# Designing a minibinder for a DUF7222 domain protein

The binder covers a largely helical surface of the DUF7222 domain-containing protein from Terasakiella brassicae. Phenylalanines and a tryptophan form a hydrophobic patch there, bordered by acidic side chains and loops.

Target sequence: MTTATEQSRLITVLDDIIQNDPHSMKAHIAQIIMDHDAPENYLSNILNYGCVCGCVPEMIYYSDTHAFYDQYYYEIEELRQSFEEEIGCAIEVQYDLKNFFAWFAFEHTAYQIANEAELDF

Starting minibinder, 69 residues: MRELTEFERFVRLAIRLGKLIKRRESDERIFEVIEELERVAEEMGGYEGARAAMRALLRQLVEIYEASR

The binder meets this surface with helices 1 and 3, its N-terminal loop and the loop before helix 3. All structures and binding outcomes here are predictions from modelling, not measurements. Each variant is built on, and compared with, the best design so far.

## The aromatic patch and its borders

Problem: State how I15W/A50Y alters the binder's interaction with the target.

Solution: The predicted interaction is greatly diminished. Binder Ile15 rests against target Phe83 and Glu86, and binder Ala50 against target Trp103. With large rings at both positions, no reliable binding arrangement emerges, perhaps because one or both lack room.

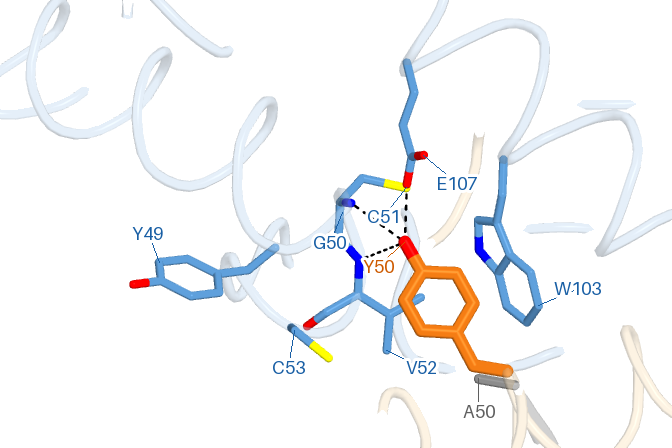
A50Y near target Val52, Trp103 and Glu107, with the old side chain gray, the new one orange and target residues blue. Dashes in these pictures mark polar contacts in a single prediction; some don't hold up in repeat predictions, and the text doesn't count them.

Problem: How is binding affected by M1F/L61D?

Solution: Very negatively, the model predicts. Binder Met1 only grazes the target, while Leu61 in helix 3 lies against target Ile87 and Cys89. The variant cannot be placed with confidence; a charge against those nonpolar neighbours may be the cause.

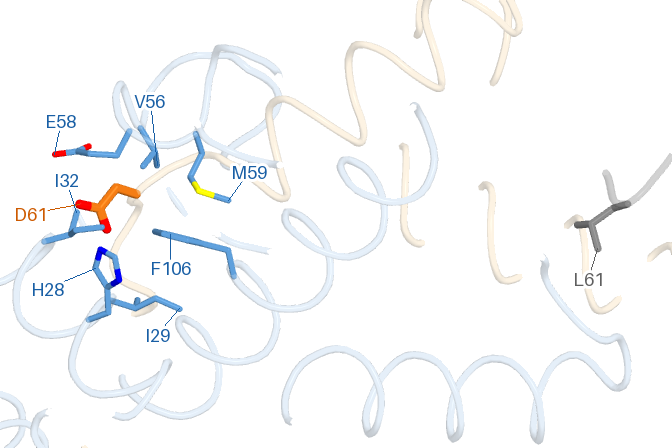
L61D, overlaid on the earlier design's pose, with target His28, Ile29, Ile32 and Phe106.

Problem: Is the interaction likely to be reinforced by K19R/G49D?

Solution: No, it is predicted to stay about the same. Binder residue 19 still skims target Glu86 and Ile87. Binder Asp49 keeps the backbone hydrogen bond to target Tyr62 and adds packing there, possibly offset by binder Tyr47 leaving target Trp103. Neither mutation is kept.

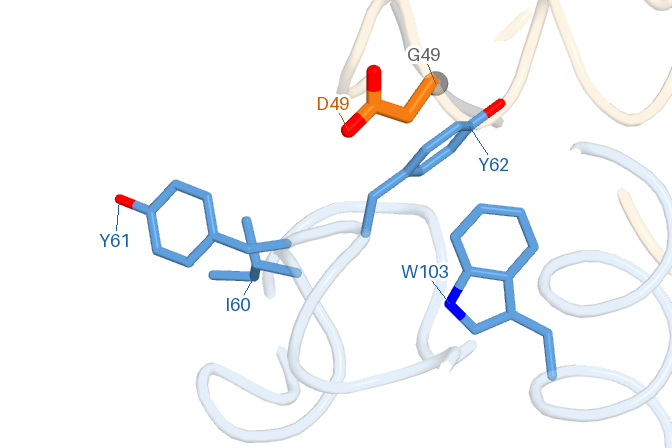
G49D with target Ile60, Tyr61, Tyr62 and Trp103.

Problem: Classify the effect of F7N/I15A on binding as increased, decreased or unchanged.

Solution: Predicted binding is greatly decreased. Binder Phe7 sits among target Val52, Phe100, Trp103, Phe104 and Glu107. Polar asparagine here and a shorter side chain at 15 strip hydrophobic surface from helix 1, plausibly explaining why no convincing complex forms.

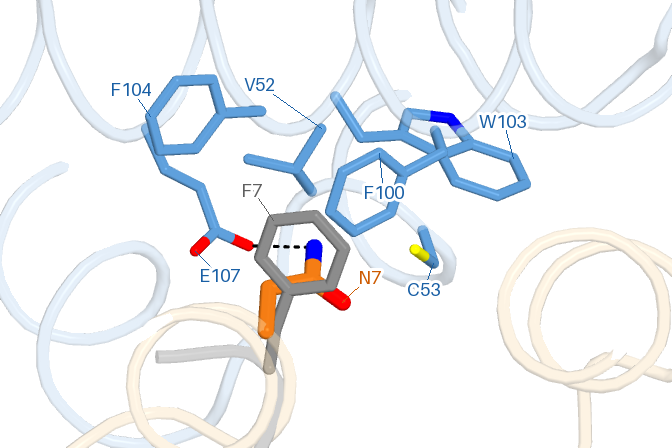
F7N with target Val52, Phe100, Trp103 and Phe104.

Problem: State how F7L/V11S alters the interaction.

Solution: The predicted interaction is greatly enhanced, and both mutations carry forward. Binder Leu7 retains target Phe100, Trp103, Phe104 and Glu107 but releases Val52. Binder Ser11 keeps target Phe83, giving up valine's contacts with Phe100 and Phe104. Meanwhile, binder Thr5 gains a hydrogen bond to target Glu107. Smaller side chains may let helix 1 settle better, though neither mutation is tested alone.

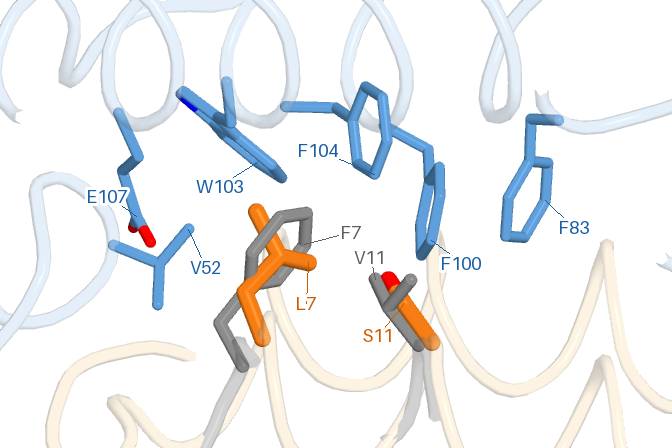
F7L/V11S with target Phe83, Phe100, Trp103, Phe104 and Glu107.

## The loop before helix 3 and the face of helix 1

Problem: How is binding affected by L17A/Y47S?

Solution: Negatively, by prediction. Binder Tyr47 lies against target Val52, Ile60 and Trp103 and hydrogen-bonds to the Met59 backbone, whereas serine merely brushes Val52. That loss may matter, but binder position 17, despite lacking steady target contact, could affect the fold.

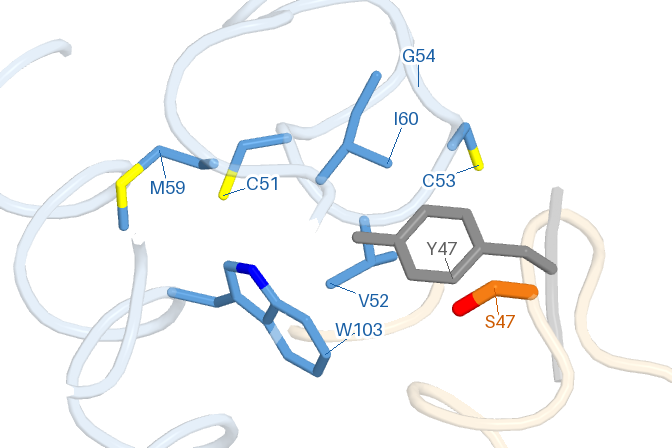
Y47S with target Val52, Met59, Ile60 and Trp103.

Problem: Is the interaction likely to be reinforced by M1K/S11V?

Solution: No, it is predicted to be undermined. Binder residue 1 has no lasting contact in either form. Binder Val11 regains target Phe100 and Phe104, while binder Tyr47 loses target Val52. This suggests serine suits position 11 better, even though valine touches more of the target.

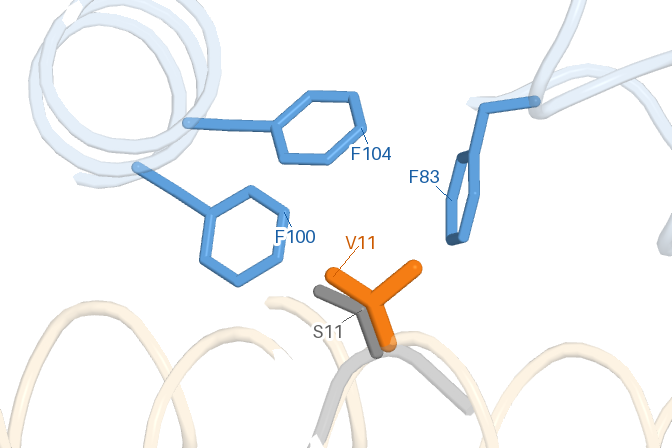
S11V with target Phe83, Phe100 and Phe104.

Problem: Classify the effect of K22N/Y47T on binding.

Solution: Essentially unchanged in the model. Binder Thr47 trades tyrosine's contacts for a hydrogen bond between its backbone and that of target Val52. Binder Asn22 bonds to the backbone of target Gly88, which lysine only grazes. These bonds may compensate for the missing ring, but neither mutation is kept.

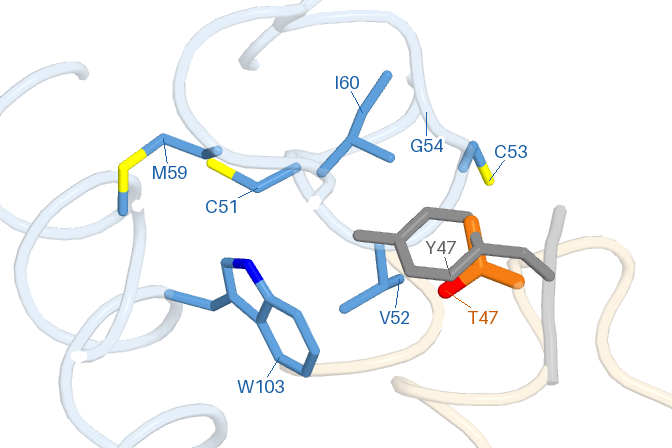
Y47T with target Val52, Met59, Ile60 and Trp103.

## Along helix 3

Problem: State how G46S/A52S alters the interaction.

Solution: It leaves the predicted interaction about the same and is not kept. Binder residue 46 still lacks steady contact. Binder Ser52 hydrogen-bonds to target Asp96, which alanine hardly reaches, while binder Tyr47 exchanges target Trp103 for Cys53. Gains and losses may cancel.

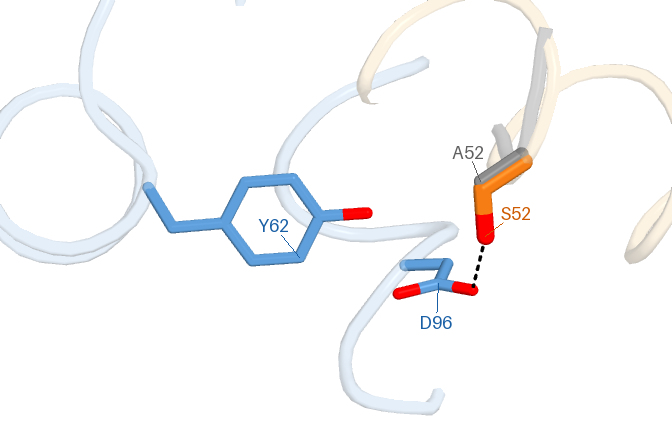
A52S with target Tyr62 and Asp96.

Problem: How is binding affected by R2M/L57F?

Solution: Very negatively in the prediction, with no dependable placement. Binder Arg2 contacts target Leu47 and Tyr111 and hydrogen-bonds to the former's backbone. Binder Leu57 fits among target Phe83, Ile91 and Phe100. Methionine may forfeit the bond, and phenylalanine may overcrowd the patch.

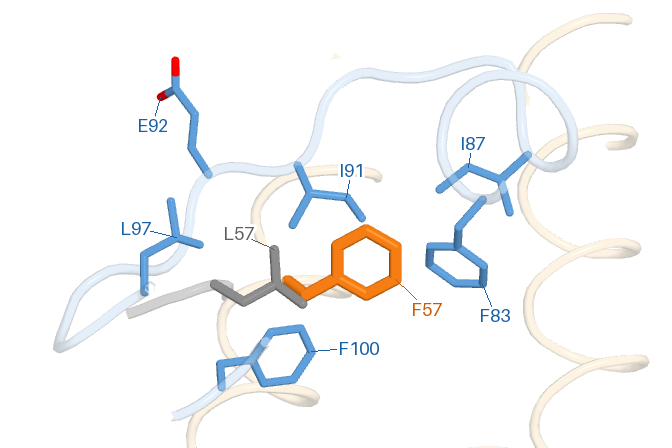
L57F with target Phe83, Ile91, Leu97 and Phe100.

Problem: Is the interaction likely to be reinforced by G49R/A53H?

Solution: No, it is predicted to be severely undermined. Binder Gly49 bonds through its backbone to target Tyr62, and binder Ala53 sits against target Phe100. The variant finds no reliable fit, perhaps because the added bulk keeps helix 3 from approaching closely.

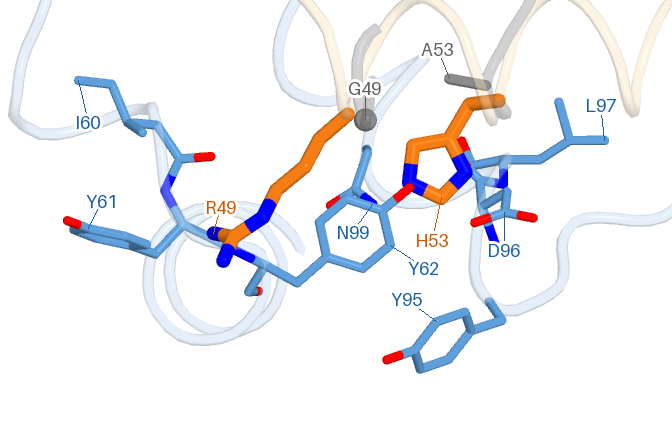
G49R/A53H, overlaid on the earlier design's pose, with target Tyr62, Asp96, Leu97 and Asn99.

## Contacts with the acidic rim

Problem: Classify the effect of T5S/A14P on binding.

Solution: Predicted binding is sharply decreased, and the complex is uncertain. Binder Thr5 touches target Tyr49 and Gly50 and hydrogen-bonds to Glu107; serine retains the hydroxyl but lacks the methyl. Binder Ala14 scarcely meets the target, but proline there could disrupt helix 1.

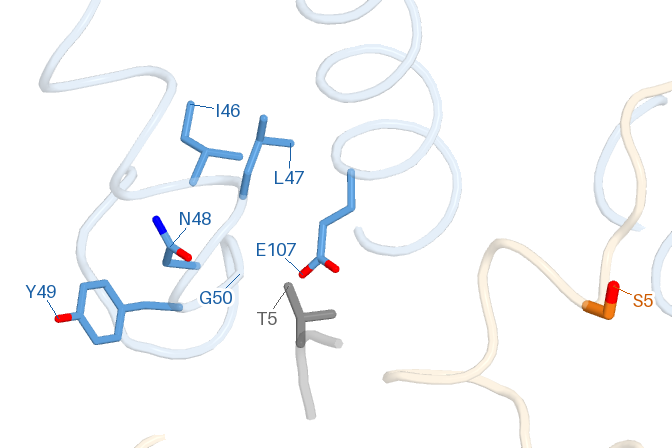
T5S, overlaid on the earlier design's pose, with target Tyr49, Gly50 and Glu107.

Problem: State how E6D/Q60R alters the interaction.

Solution: The predicted interaction is greatly diminished, leaving no trustworthy arrangement. Binder Gln60 rests on target Glu92 and hydrogen-bonds to its backbone, a geometry that arginine may miss despite its complementary charge. Binder Glu6 has no steady contact, but aspartate could alter helix 1.

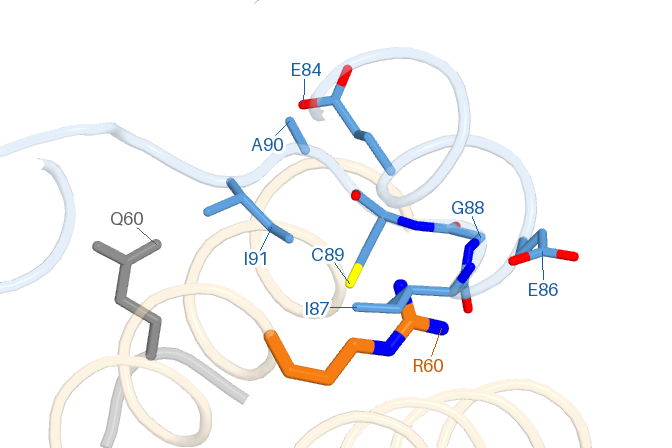
Q60R, overlaid on the earlier design's pose, with target Glu86, Cys89, Ala90 and Ile91.

Problem: How is binding affected by L7D/A52E?

Solution: Very negatively, according to the model, which finds no secure placement. Binder Asp7 would put a charge where leucine meets target Phe100, Trp103, Phe104 and Glu107. Binder Glu52 would replace an alanine close to target Asp96. Either charge burial or repulsion could be responsible.

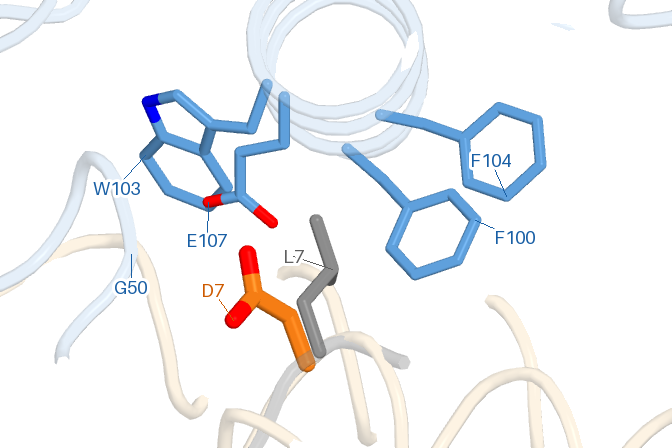
L7D with target Phe100, Trp103, Phe104 and Glu107.

## Helix 3 and the binder's loops

Problem: Is the interaction likely to be reinforced by E8G/I64L?

Solution: No, it is expected to remain much as it is. Binder residue 8 only brushes target Glu107 either way, and binder Leu64 preserves isoleucine's contact with target Cys89, suggesting that either hydrophobic shape serves. Neither mutation carries forward.

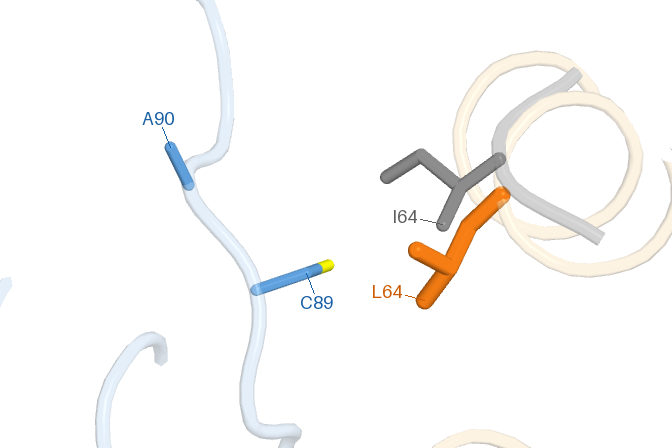
I64L with target Cys89 and Ala90.

Problem: Classify the effect of E6R/A50G on binding.

Solution: Predicted binding is roughly unchanged, and the variant is set aside. Binder Arg6 gains a glancing contact with target Val52, while binder Gly50 loosens alanine's packing against target Val52 and Trp103. The methyl group appears dispensable in this pairing.

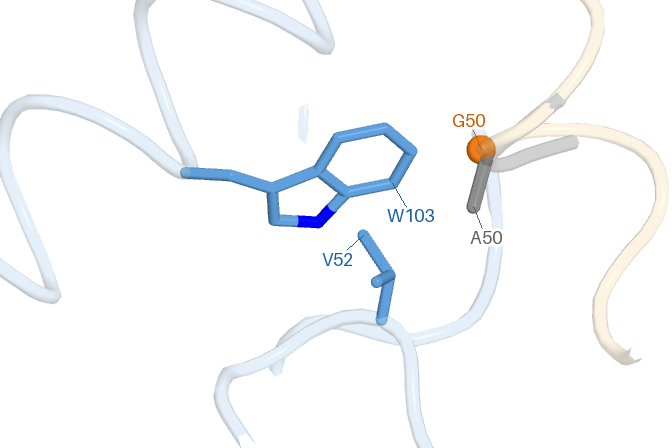
A50G with target Val52 and Trp103.

Problem: State how Y47M/A53N alters the interaction.

Solution: The predicted interaction is diminished. Binder Met47 keeps tyrosine's packing partners and adds target Gly54, but loses the bond to target Met59. Where binder Ala53 meets only target Phe100, asparagine also reaches Asp96, Asn99 and Trp103, and hydrogen-bonds to Tyr62 and the Phe100 backbone. These richer contacts do not explain the decline; burying a polar amide may cost more than it returns.

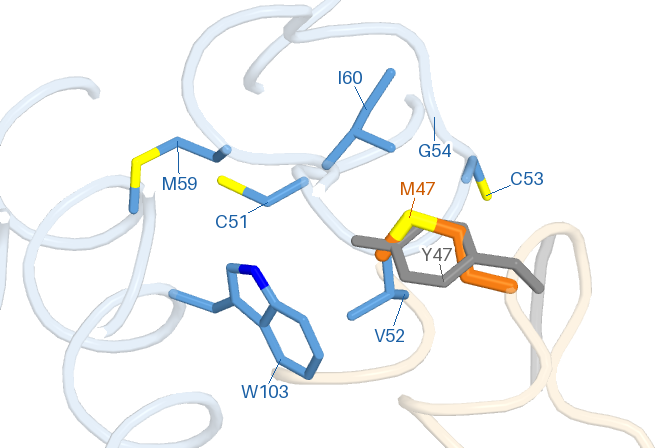
Y47M with target Val52, Gly54, Met59, Ile60 and Trp103.

Problem: How is binding affected by E3R/G49S?

Solution: Positively, by prediction, and both mutations are kept. Binder Glu3 only skims target Leu47, whereas arginine hydrogen-bonds to the target's Asn48 backbone. Binder Ser49 packs against target Tyr62 in place of glycine's backbone bond. Either gain may outweigh binder Arg2 losing its packing against target Leu47 and binder Tyr47 leaving target Trp103.

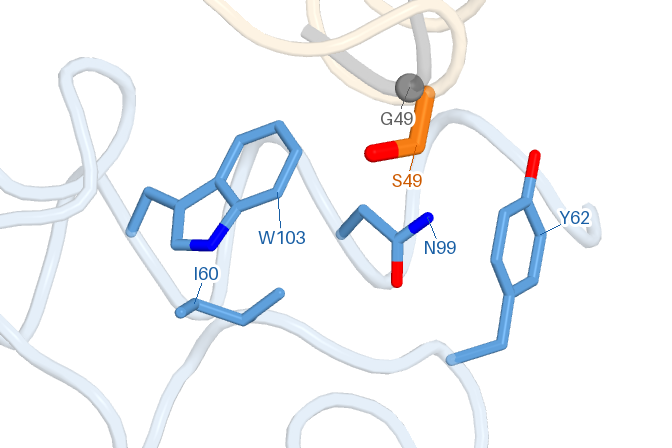
G49S with target Ile60, Tyr62, Asn99 and Trp103.

## The whole interface

The best design overall carries E3R/F7L/V11S/G49S. Its interface is confidently modelled, and it is predicted to bind far better than the starting design.

Final sequence: MRRLTELERFSRLAIRLGKLIKRRESDERIFEVIEELERVAEEMGGYESARAAMRALLRQLVEIYEASR

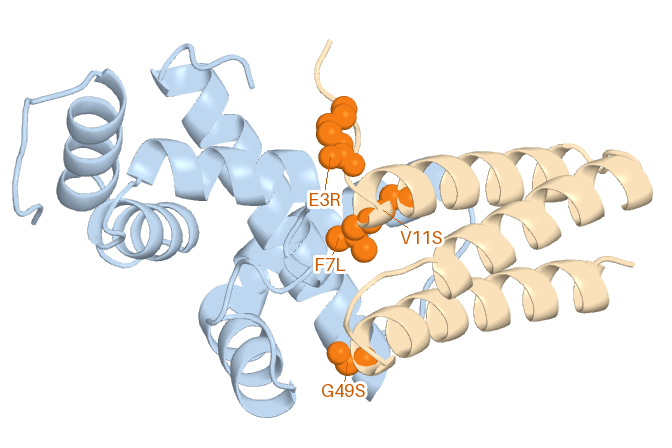
The final complex, with the target pale blue, the binder pale orange and the side chains of E3R/F7L/V11S/G49S as orange spheres.

The predictions favor moderately sized hydrophobic side chains against the target's Phe83, Phe100, Trp103 and Phe104. Binder Leu7 and Leu57 fill that role, supported by Phe10 and Ile15, with small residues where the helices come close: serine at 11 and 49, alanine or glycine at 50, and alanine at 53.

Around this patch, the favored design hydrogen-bonds through binder Thr5 to target Glu107, and through binder Arg3, Tyr47 and Gln60 to the target's backbone. Threonine can serve at binder position 47, at least alongside Asn22, and either isoleucine or leucine suits 64.

The predictions disfavor variants with polar or charged residues at binder positions 7 and 61, larger side chains at 15, 50, 53 and 57, arginine at 60, or proline within helix 1. Because the mutations come in pairs, each of these single-position preferences remains an inference.